Side-chain changes in an antibody Fv modelled against a Costars domain-containing protein

The target was a eukaryotic Costars domain-containing protein, possibly a single domain of it. The site comprised helical surface and neighbouring loops. All structures and outcomes here were predicted by computation, and none was measured.

Target sequence: MNDDTVTHEISLLVTAMKRMADPQPDGTYKTTFIKIFKDEVLEQQLESLVGTMKAAKKRGIIDFQGQMLLQGAHDNVEVTLKKP

Starting Fv: VH: EVKLHQSGAELVNPGASVKISCKAPGYTSTYYFMEWVKQRPGHGLEWIGEIYTGYGMINYNEKFKDKATFTADTSSNTAYMQLSSLTSDDSAVYYCAKQGLAYWGQGTTVTVSS VL: DIELTQSPSSMYASLGERVTITCKASQDIKKNLNWFQQKPGKSPKTLIYHTSTLRDGVPSRFSGSGSGQDYSLIISSLEFEDMGIYYCLQDYTEPLTFGGGTKLELK

Structure prediction before any mutation:
């Protein structure tokens, strides 16, 4: 696995968030971790959702509070897709 | 239930290196974060860092970036931490942990002789 | 780095007593606070994630609460098996940091 794979998986995540998350007046998109976790299209596309999300956060593409995302405990953690 | 199995205790000389293994049984996911934690009496618990086994993405605690090196072998479902240039301060119990620190290995005691 | 200050550092309590352990963060950690128990000679065991979510299999006498900088672990009625050291951990930002621990001993 390399940076090209991570970049590709981040692009898939971004596409999915533009589809399922709620657009905001400032041009961002917001949803919850559980909505992303349950998305069937992403499930088929990504090797690991949490890994891709942490990489996207480190690159400033998305934001969410904290460093752990566990189904159940973090279902309601808000995830924001930032403006480019 | 995930049971993480770590390699056995190490007694090593100052200046040497040691490589600790941490084997996880398979999950349905191919890739996961493995966390590494150091425990010394009087110093509590310290997060060393994490490795994402599939991508090789690594996040080190800055305190340990020149001490620890993470690797992983997905074919054997094993993560590794190498500690270099050992000193007495490196004598500790080292844990691997998985899935948001939900599953912990049994610990590996490293003793650096004086 | 975010500092977590646990109080008390150690305590004695009787069976059936309500025990409260606190963890104060040096900044707002937005409920990204977890609790662990470590018994002598054993690995840490996760009790609570994200302030208040109890891990499966953890007895319901354990609960967690808090927000901002101030968090608590509560044992509603202390049992023999609850002896050990309790740690808080913040996962709001890297590096992940632990509290100094609270040693809980039975009278």
């Amino acid at each position: 696995m390399n940076d090209d794979t991570v970049t590709h998986e981040i692009s898939l995540l971004v596409t999915a968030m533009k589809r399922m998350a709620d657009p905001q007046p400032d041009g961002t998109y917001k949803t919850t971790f559980i909505k992303i976790f349950k998305d069937e299209v992403l499930e088929q596309q990504l090797e690991s959702l949490v890994g891709t999300m942490k990489a996207a956060k480190k690159r400033g593409i998305i934001d969410f509070q904290g460093q752990m995302l566990l189904q159940g405990a973090h279902d309601n953690v808000e995830v924001t897709l930032k403006k480019p | 239930e995930v049971k993480l199995h770590q390699s056995g205790a190490e007694l090593v000389n100052p200046g040497a290196s040691v490589k600790i293994s941490c084997k996880a049984p398979g999950y349905t996911s191919t890739y996961y974060f493995m966390e590494w934690v150091k425990q010394r009496p009087g110093h509590g618990l310290e997060w060393i860092g994490e490795i994402y086994t599939g991508y090789g993405m690594i996040n080190y605690n800055e305190k340990f970036k020149d001490k620890a090196t993470f690797t992983a072998d997905t074919s054997s479902n094993t993560a590794y931490m190498q500690l270099s240039s050992l000193t007495s301060d490196d004598s500790a119990v080292y844990y691997c942990a998985k899935q948001g620190l939900a599953y912990w290995g049994q610990g590996t005691t490293v003793t650096v002789s004086s | 780095d975010i500092e977590l200050t646990q109080s008390p550092s150690s305590m004695y309590a009787s069976l059936g007593e309500r025990v409260t352990i606190t963890c104060k963060a040096s900044q707002d950690i937005k409920k990204n606070l977890n609790w662990f128990q470590q018994k002598p000679g054993k690995s840490p065991k996760t009790l609570i994630y994200h302030t208040s979510t109890l891990r499966d299999g953890v007895p319901s006498r354990f609960s967690g609460s808090g927000s901002g900088q101030d968090y608590s672990l509560i044992i509603s009625s202390l049992e023999f098996e609850d002896m050990g050291i309790y740690y808080c951990l913040q996962d709001y930002t890297e590096p992940l940091t632990f509290g100094g621990g609270t040693k809980l001993e039975l009278k």

Residues are numbered sequentially along each chain, without an antibody numbering scheme. Initially, the heavy chain covered the target's N-terminus and the stretch from Glu47 to Lys58, while the light chain mainly met the loop from Gln65 to His74. Each candidate was built on and compared with the best design so far, called the template.

(1) Heavy M57L, in CDR-H2, was predicted to be harmless, with no clear gain. Leucine rested against target Ala55 as methionine had, suggesting that either flexible or branched hydrophobic bulk could cover this small residue. The template kept Met57.

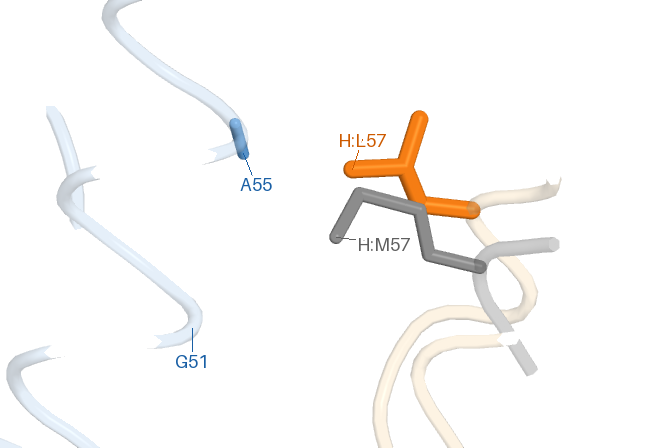
Heavy M57L beside target Gly51 and Ala55, with the old side chain gray, the new one orange and target residues blue. Dashes in these pictures mark polar contacts in a single prediction; the discussion ignores those that don't recur across predictions.

(2) Light D91Q, in CDR-L3, was predicted to weaken binding greatly and was discarded. Aspartate had formed a main-chain hydrogen bond with target Gln67, lain against Met68 and hydrogen-bonded to its backbone. With the longer, neutral glutamine, the complex could not be modelled reliably, leaving the new contacts unknown.

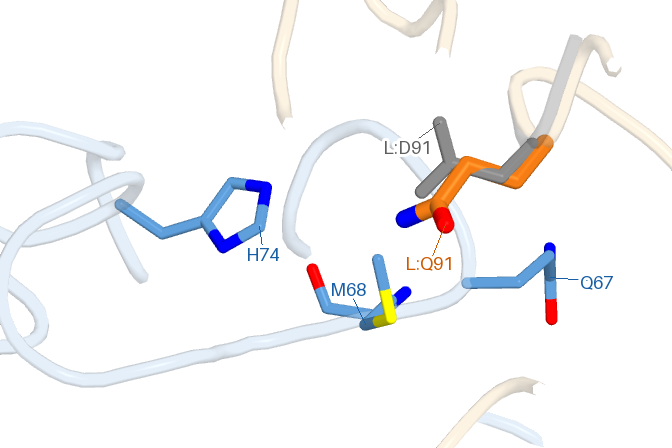
Light D91Q with target Gln67, Met68 and His74.

(3) With light D91N, predicted affinity was much lower. Asparagine nearly matches aspartate in shape, yet no dependable model showed it keeping the contacts with target Gln67 and Met68. Length alone therefore seemed unable to explain both losses, and the carboxylate may have mattered. Asp91 stayed.

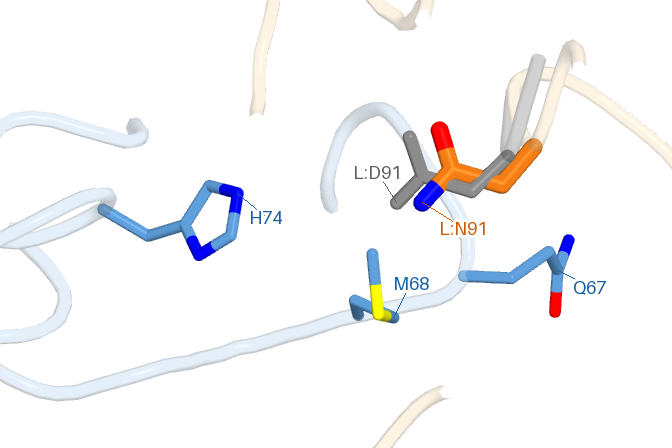
Light D91N near target Gln67, Met68 and His74.

(4) Light T93V, in CDR-L3, left predicted affinity about the same and was not adopted. Both threonine and the similarly shaped valine only grazed target Gln67. The hydrogen bond from light Asp91 to the target Met68 backbone disappeared without evident cost, suggesting that it was dispensable.

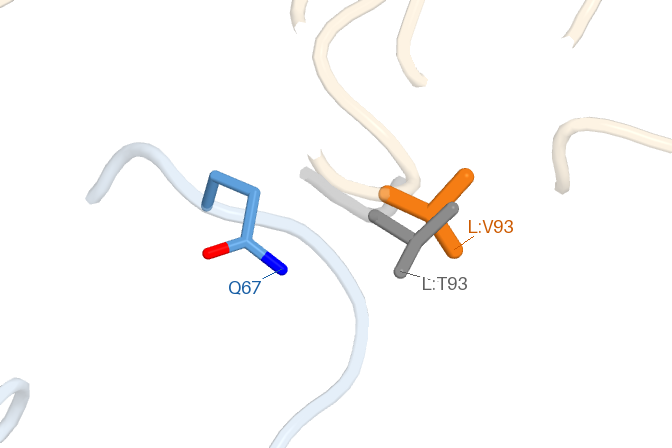
Light T93V next to target Gln67.

(5) The modelled interface deteriorated sharply with light L96H, in CDR-L3. Leucine had sat against target Gln67, whereas the histidine variant could not be placed with confidence. A rigid, polar ring may have fitted poorly where an aliphatic side chain had served. Leu96 was retained.

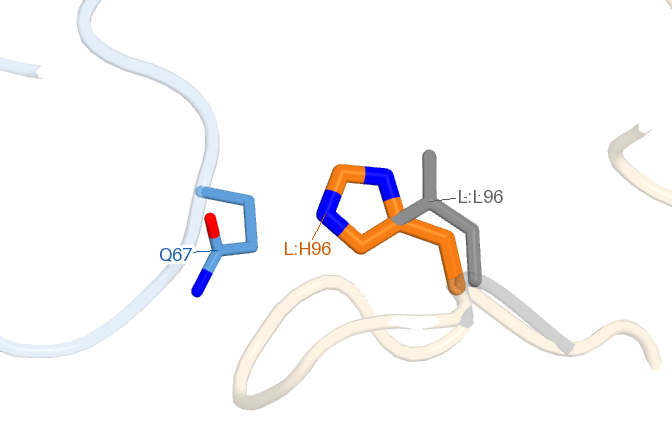
Light L96H, overlaid on the earlier design's pose, with target Gln67.

(6) Heavy F33W, in CDR-H1, was expected to hurt and was set aside. Phenylalanine had covered target Gly51 and Lys54 on the helix. The larger indole may have crowded this surface, although its binding arrangement was too uncertain to show that.

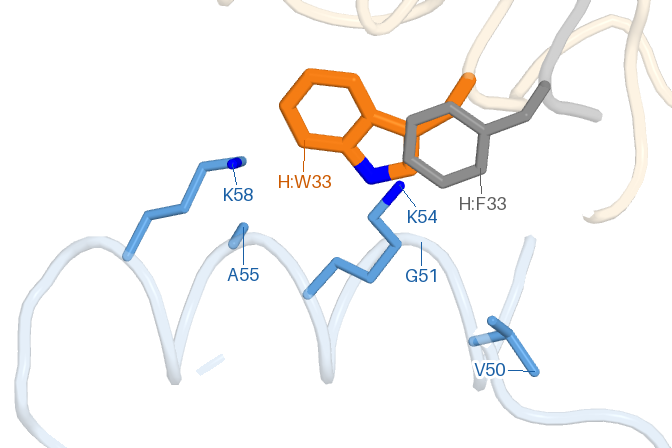
Heavy F33W with target Val50, Gly51, Lys54, Ala55 and Lys58.

(7) Light D91G was predicted to be harmful, though less so than the two amides. Glycine could in principle have kept the main-chain bond to target Gln67, but offered no side chain for Met68, and no trustworthy model emerged. Aspartate remained, for reasons its contacts did not fully explain.

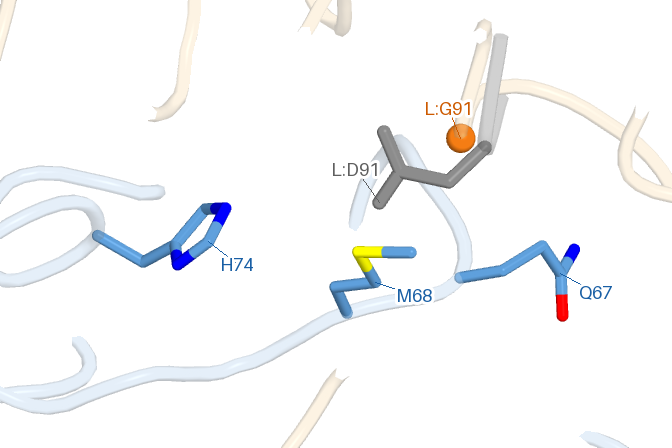
Light D91G alongside target Gln67, Met68 and His74.

(8) Light N32F, in CDR-L1, was predicted to strengthen binding greatly. Asparagine had only brushed target Gln65 and Gly66, while phenylalanine lay against both and reached His74 and Val77. The broad, nonpolar ring probably filled underused space between these parts of the loop. Light Asp91 lost its hydrogen bond to the target Met68 backbone, but this candidate became the template.

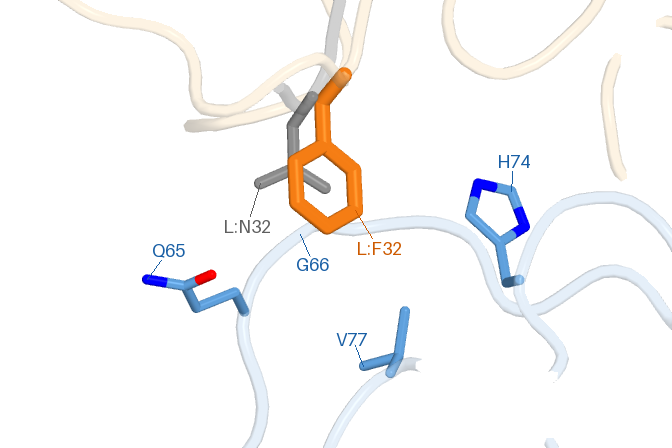
Light N32F among target Gln65, Gly66, His74 and Val77.

(9) Predicted affinity was higher with heavy Y52F, in CDR-H2, which was carried forward. The ring stayed against target Ser48 and Gly51, while the hydrogen bond to Ser48 was lost. That bond may not have repaid the cost of removing water from the tyrosine hydroxyl.

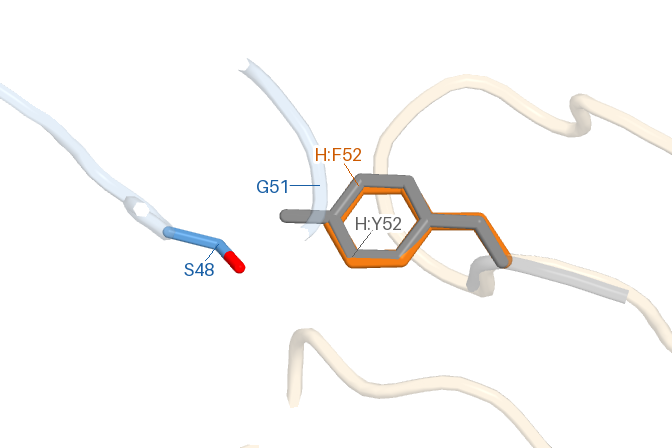
Heavy Y52F beside target Ser48 and Gly51.

(10) Light Y92T, in CDR-L3, was predicted to weaken binding. Threonine preserved the hydrogen bond from its backbone to target Gln67, but lost the contact that tyrosine made with Gln65 in this template. The shorter side chain presumably left that surface uncovered, and Tyr92 was kept.

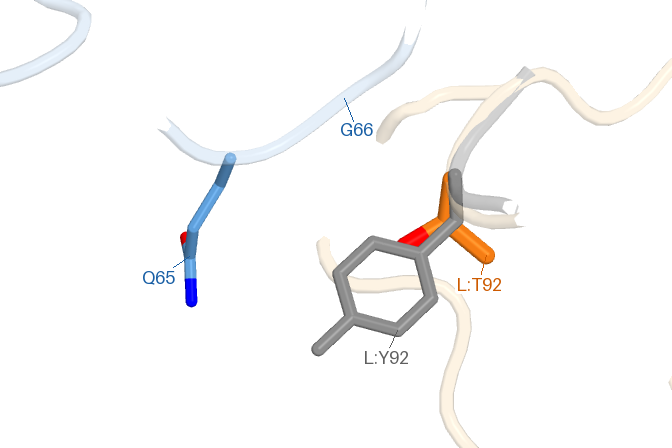
Light Y92T near target Gln65 and Gly66.

(11) Light F32L was expected to hurt considerably and was rejected. Leucine still met target Gln65 and Gly66 but no longer reached His74 or Val77, suggesting that hydrophobicity without the ring's extent was insufficient. The Fv also shifted: heavy Tyr31, Gly54 and Tyr55 lost contacts with target Met1, while new heavy-chain contacts formed with target Ser48, Lys58 and Leu70.

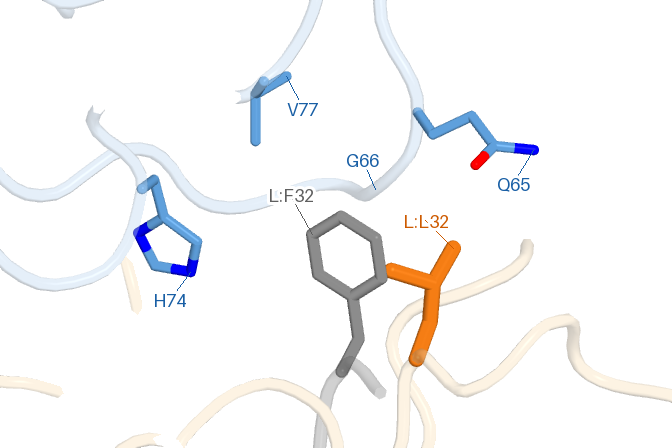
Light F32L with target Gln65, Gly66, His74 and Val77.

(12) With heavy F33A, the modelled interface deteriorated. Phenylalanine had rested on target Lys54, whereas alanine made no lasting contact. Heavy Phe52 exchanged target Ser48 for Lys54, and heavy Tyr55 picked up target Ser48 and Gly51, apparently without compensating. Since both larger and smaller residues had fared worse, the retained Phe33 seemed well matched to the space.

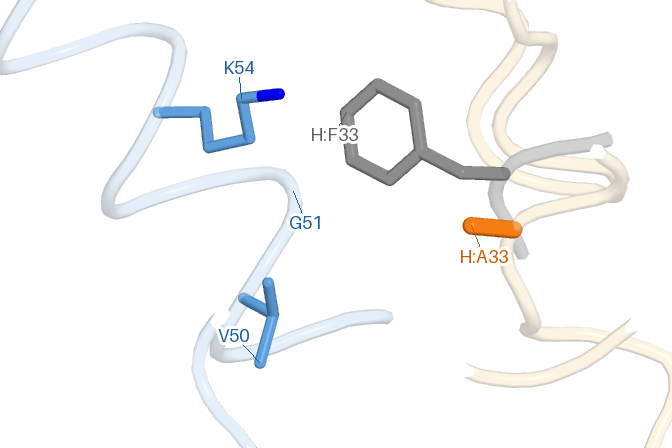
Heavy F33A facing target Val50, Gly51 and Lys54.

(13) Heavy L101F, in CDR-H3, was predicted to be helpful and entered the template. Leucine had made no consistent contact with the target, but phenylalanine reached Met68. Aromatic rings pair well with methionine's polarizable side chain, which plausibly accounted for the gain.

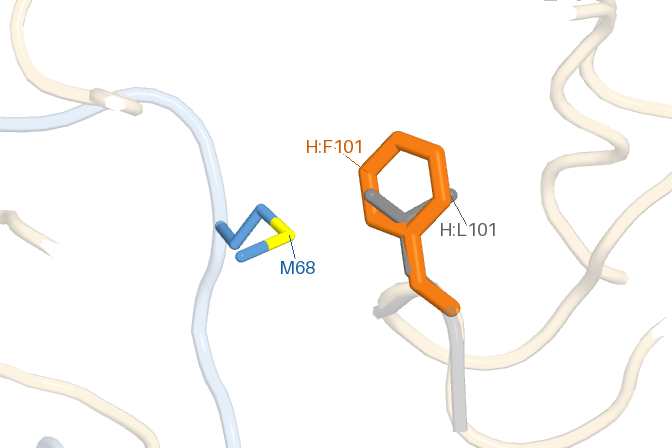
Heavy L101F next to target Met68.

(14) Predicted affinity was lower with heavy Y55D, in CDR-H2, so Tyr55 stayed. Tyrosine had covered target Met1 and Val6 and hydrogen-bonded to the Gly51 backbone. Aspartate kept the Val6 contact and gained a main-chain bond with Met1 and a salt bridge with Arg59, but sat near the negatively charged target Asp3. Heavy Phe52 gained contact with target Met1, while heavy Met57 lost target Lys54. Repulsion and the missing ring probably outweighed the salt bridge.

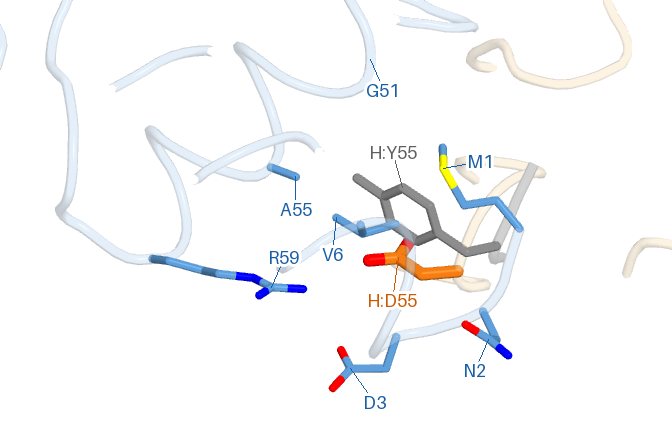
Heavy Y55D with target Met1, Asn2, Asp3, Val6, Gly51, Ala55 and Arg59.

(15) Light F32L, now on the template containing heavy Phe101, was again predicted to be very harmful. Leucine kept target Gln65 and Gly66 but lost His74 and Val77. Light Tyr49 and His50 made new contacts with target His74, and light Asp91 with the target Gln67 backbone, while contacts elsewhere with target Lys58, Gln65 and Ala73 lapsed. The neighbours apparently could not replace the ring, and the change was dropped.

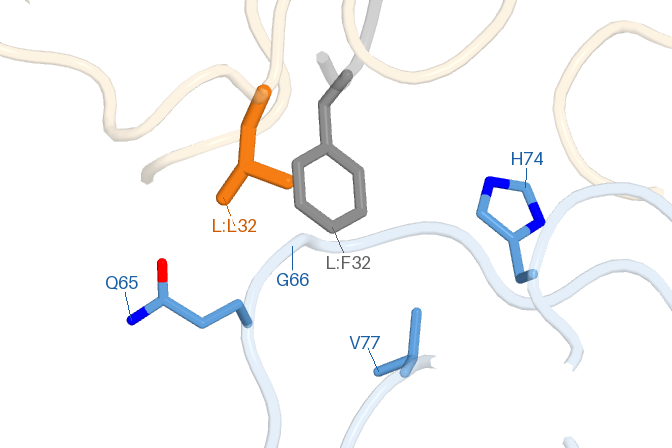
Light F32L near target Gln65, Gly66, His74 and Val77.

(16) Light F32N, a return to the starting residue, was predicted to weaken binding severely. Asparagine gave up target His74 and Val77 and scarcely met Gln65 and Gly66. Light Tyr92 also lost contact with target Gln65. Light Asp91 regained its bond to the target Met68 backbone, which seemed worth much less than the aromatic contacts. The template kept Phe32.

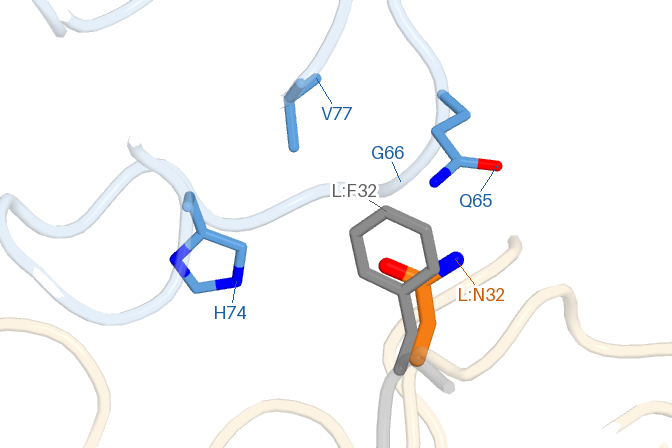
Light F32N beside target Gln65, Gly66, His74 and Val77.

(17) Heavy I58D, in CDR-H2, was expected neither to help nor to hurt appreciably, and was not kept. Isoleucine had made only marginal contact with target Lys58. The aspartate hydrogen-bonded to that lysine through its own backbone and formed no salt bridge, so its charge appeared to go unused.

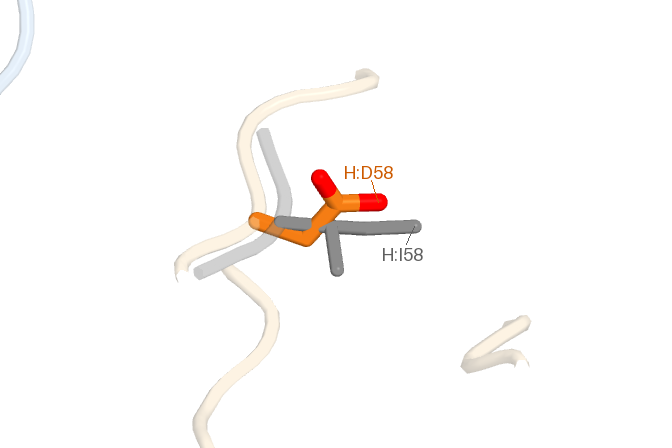
Heavy I58D, with no target residue near enough to be drawn.

(18) Light F32Y lowered predicted affinity, though less than leucine or asparagine had. Tyrosine lay against target Gln65 and Gly66 and added a hydrogen bond to the Gln65 backbone, but lost His74 and Val77. Accommodating the hydroxyl may have drawn the ring away from those two residues. The template was unchanged.

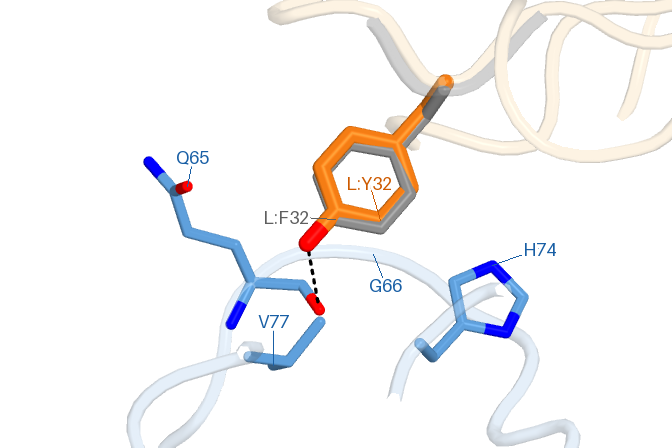
Light F32Y among target Gln65, Gly66, His74 and Val77.

The best design was candidate 13, combining light N32F, heavy Y52F and heavy L101F. Its interface was modelled with confidence, and its predicted affinity was much higher than that of the starting Fv.

Final Fv: VH: EVKLHQSGAELVNPGASVKISCKAPGYTSTYYFMEWVKQRPGHGLEWIGEIFTGYGMINYNEKFKDKATFTADTSSNTAYMQLSSLTSDDSAVYYCAKQGFAYWGQGTTVTVSS VL: DIELTQSPSSMYASLGERVTITCKASQDIKKFLNWFQQKPGKSPKTLIYHTSTLRDGVPSRFSGSGSGQDYSLIISSLEFEDMGIYYCLQDYTEPLTFGGGTKLELK

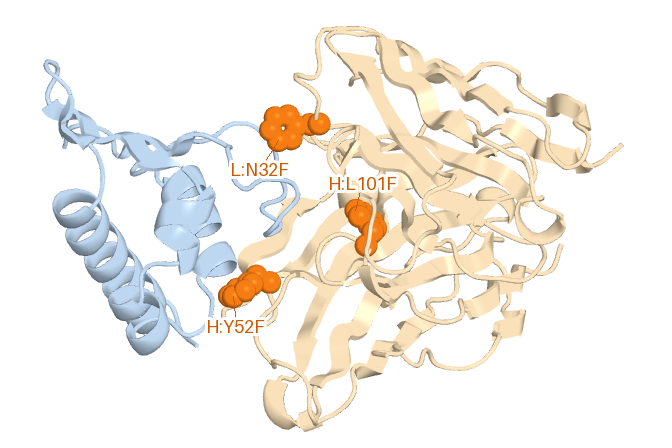
The whole final complex, with the target pale blue, the binder pale orange and side chains that differ from the start as orange spheres.

Against the target's loop, the predictions favored above all a phenylalanine at light 32, spanning Gln65, Gly66, His74 and Val77. They also favored phenylalanine at heavy 101 against target Met68, and light Asp91, Tyr92 and Leu96 around target Gln65, Gln67 and Met68. On the other side of the site, they favored phenylalanine at heavy 33 against target Lys54 and at heavy 52 against target Ser48 and Gly51, with heavy Tyr55 covering target Met1 and Val6. The salt bridge from heavy Glu50 to target Lys54 was present at the start and end but was not tested. Heavy 57, heavy 58 and light 93 each tolerated the one change tried.

The predictions argued against smaller or hydroxyl-bearing residues at light 32, amides or glycine at light 91, threonine at light 92, histidine at light 96, resizing heavy 33, and aspartate at heavy 55 near target Asp3. Overall, they favored well-fitted aromatic rings over additional polar bonds.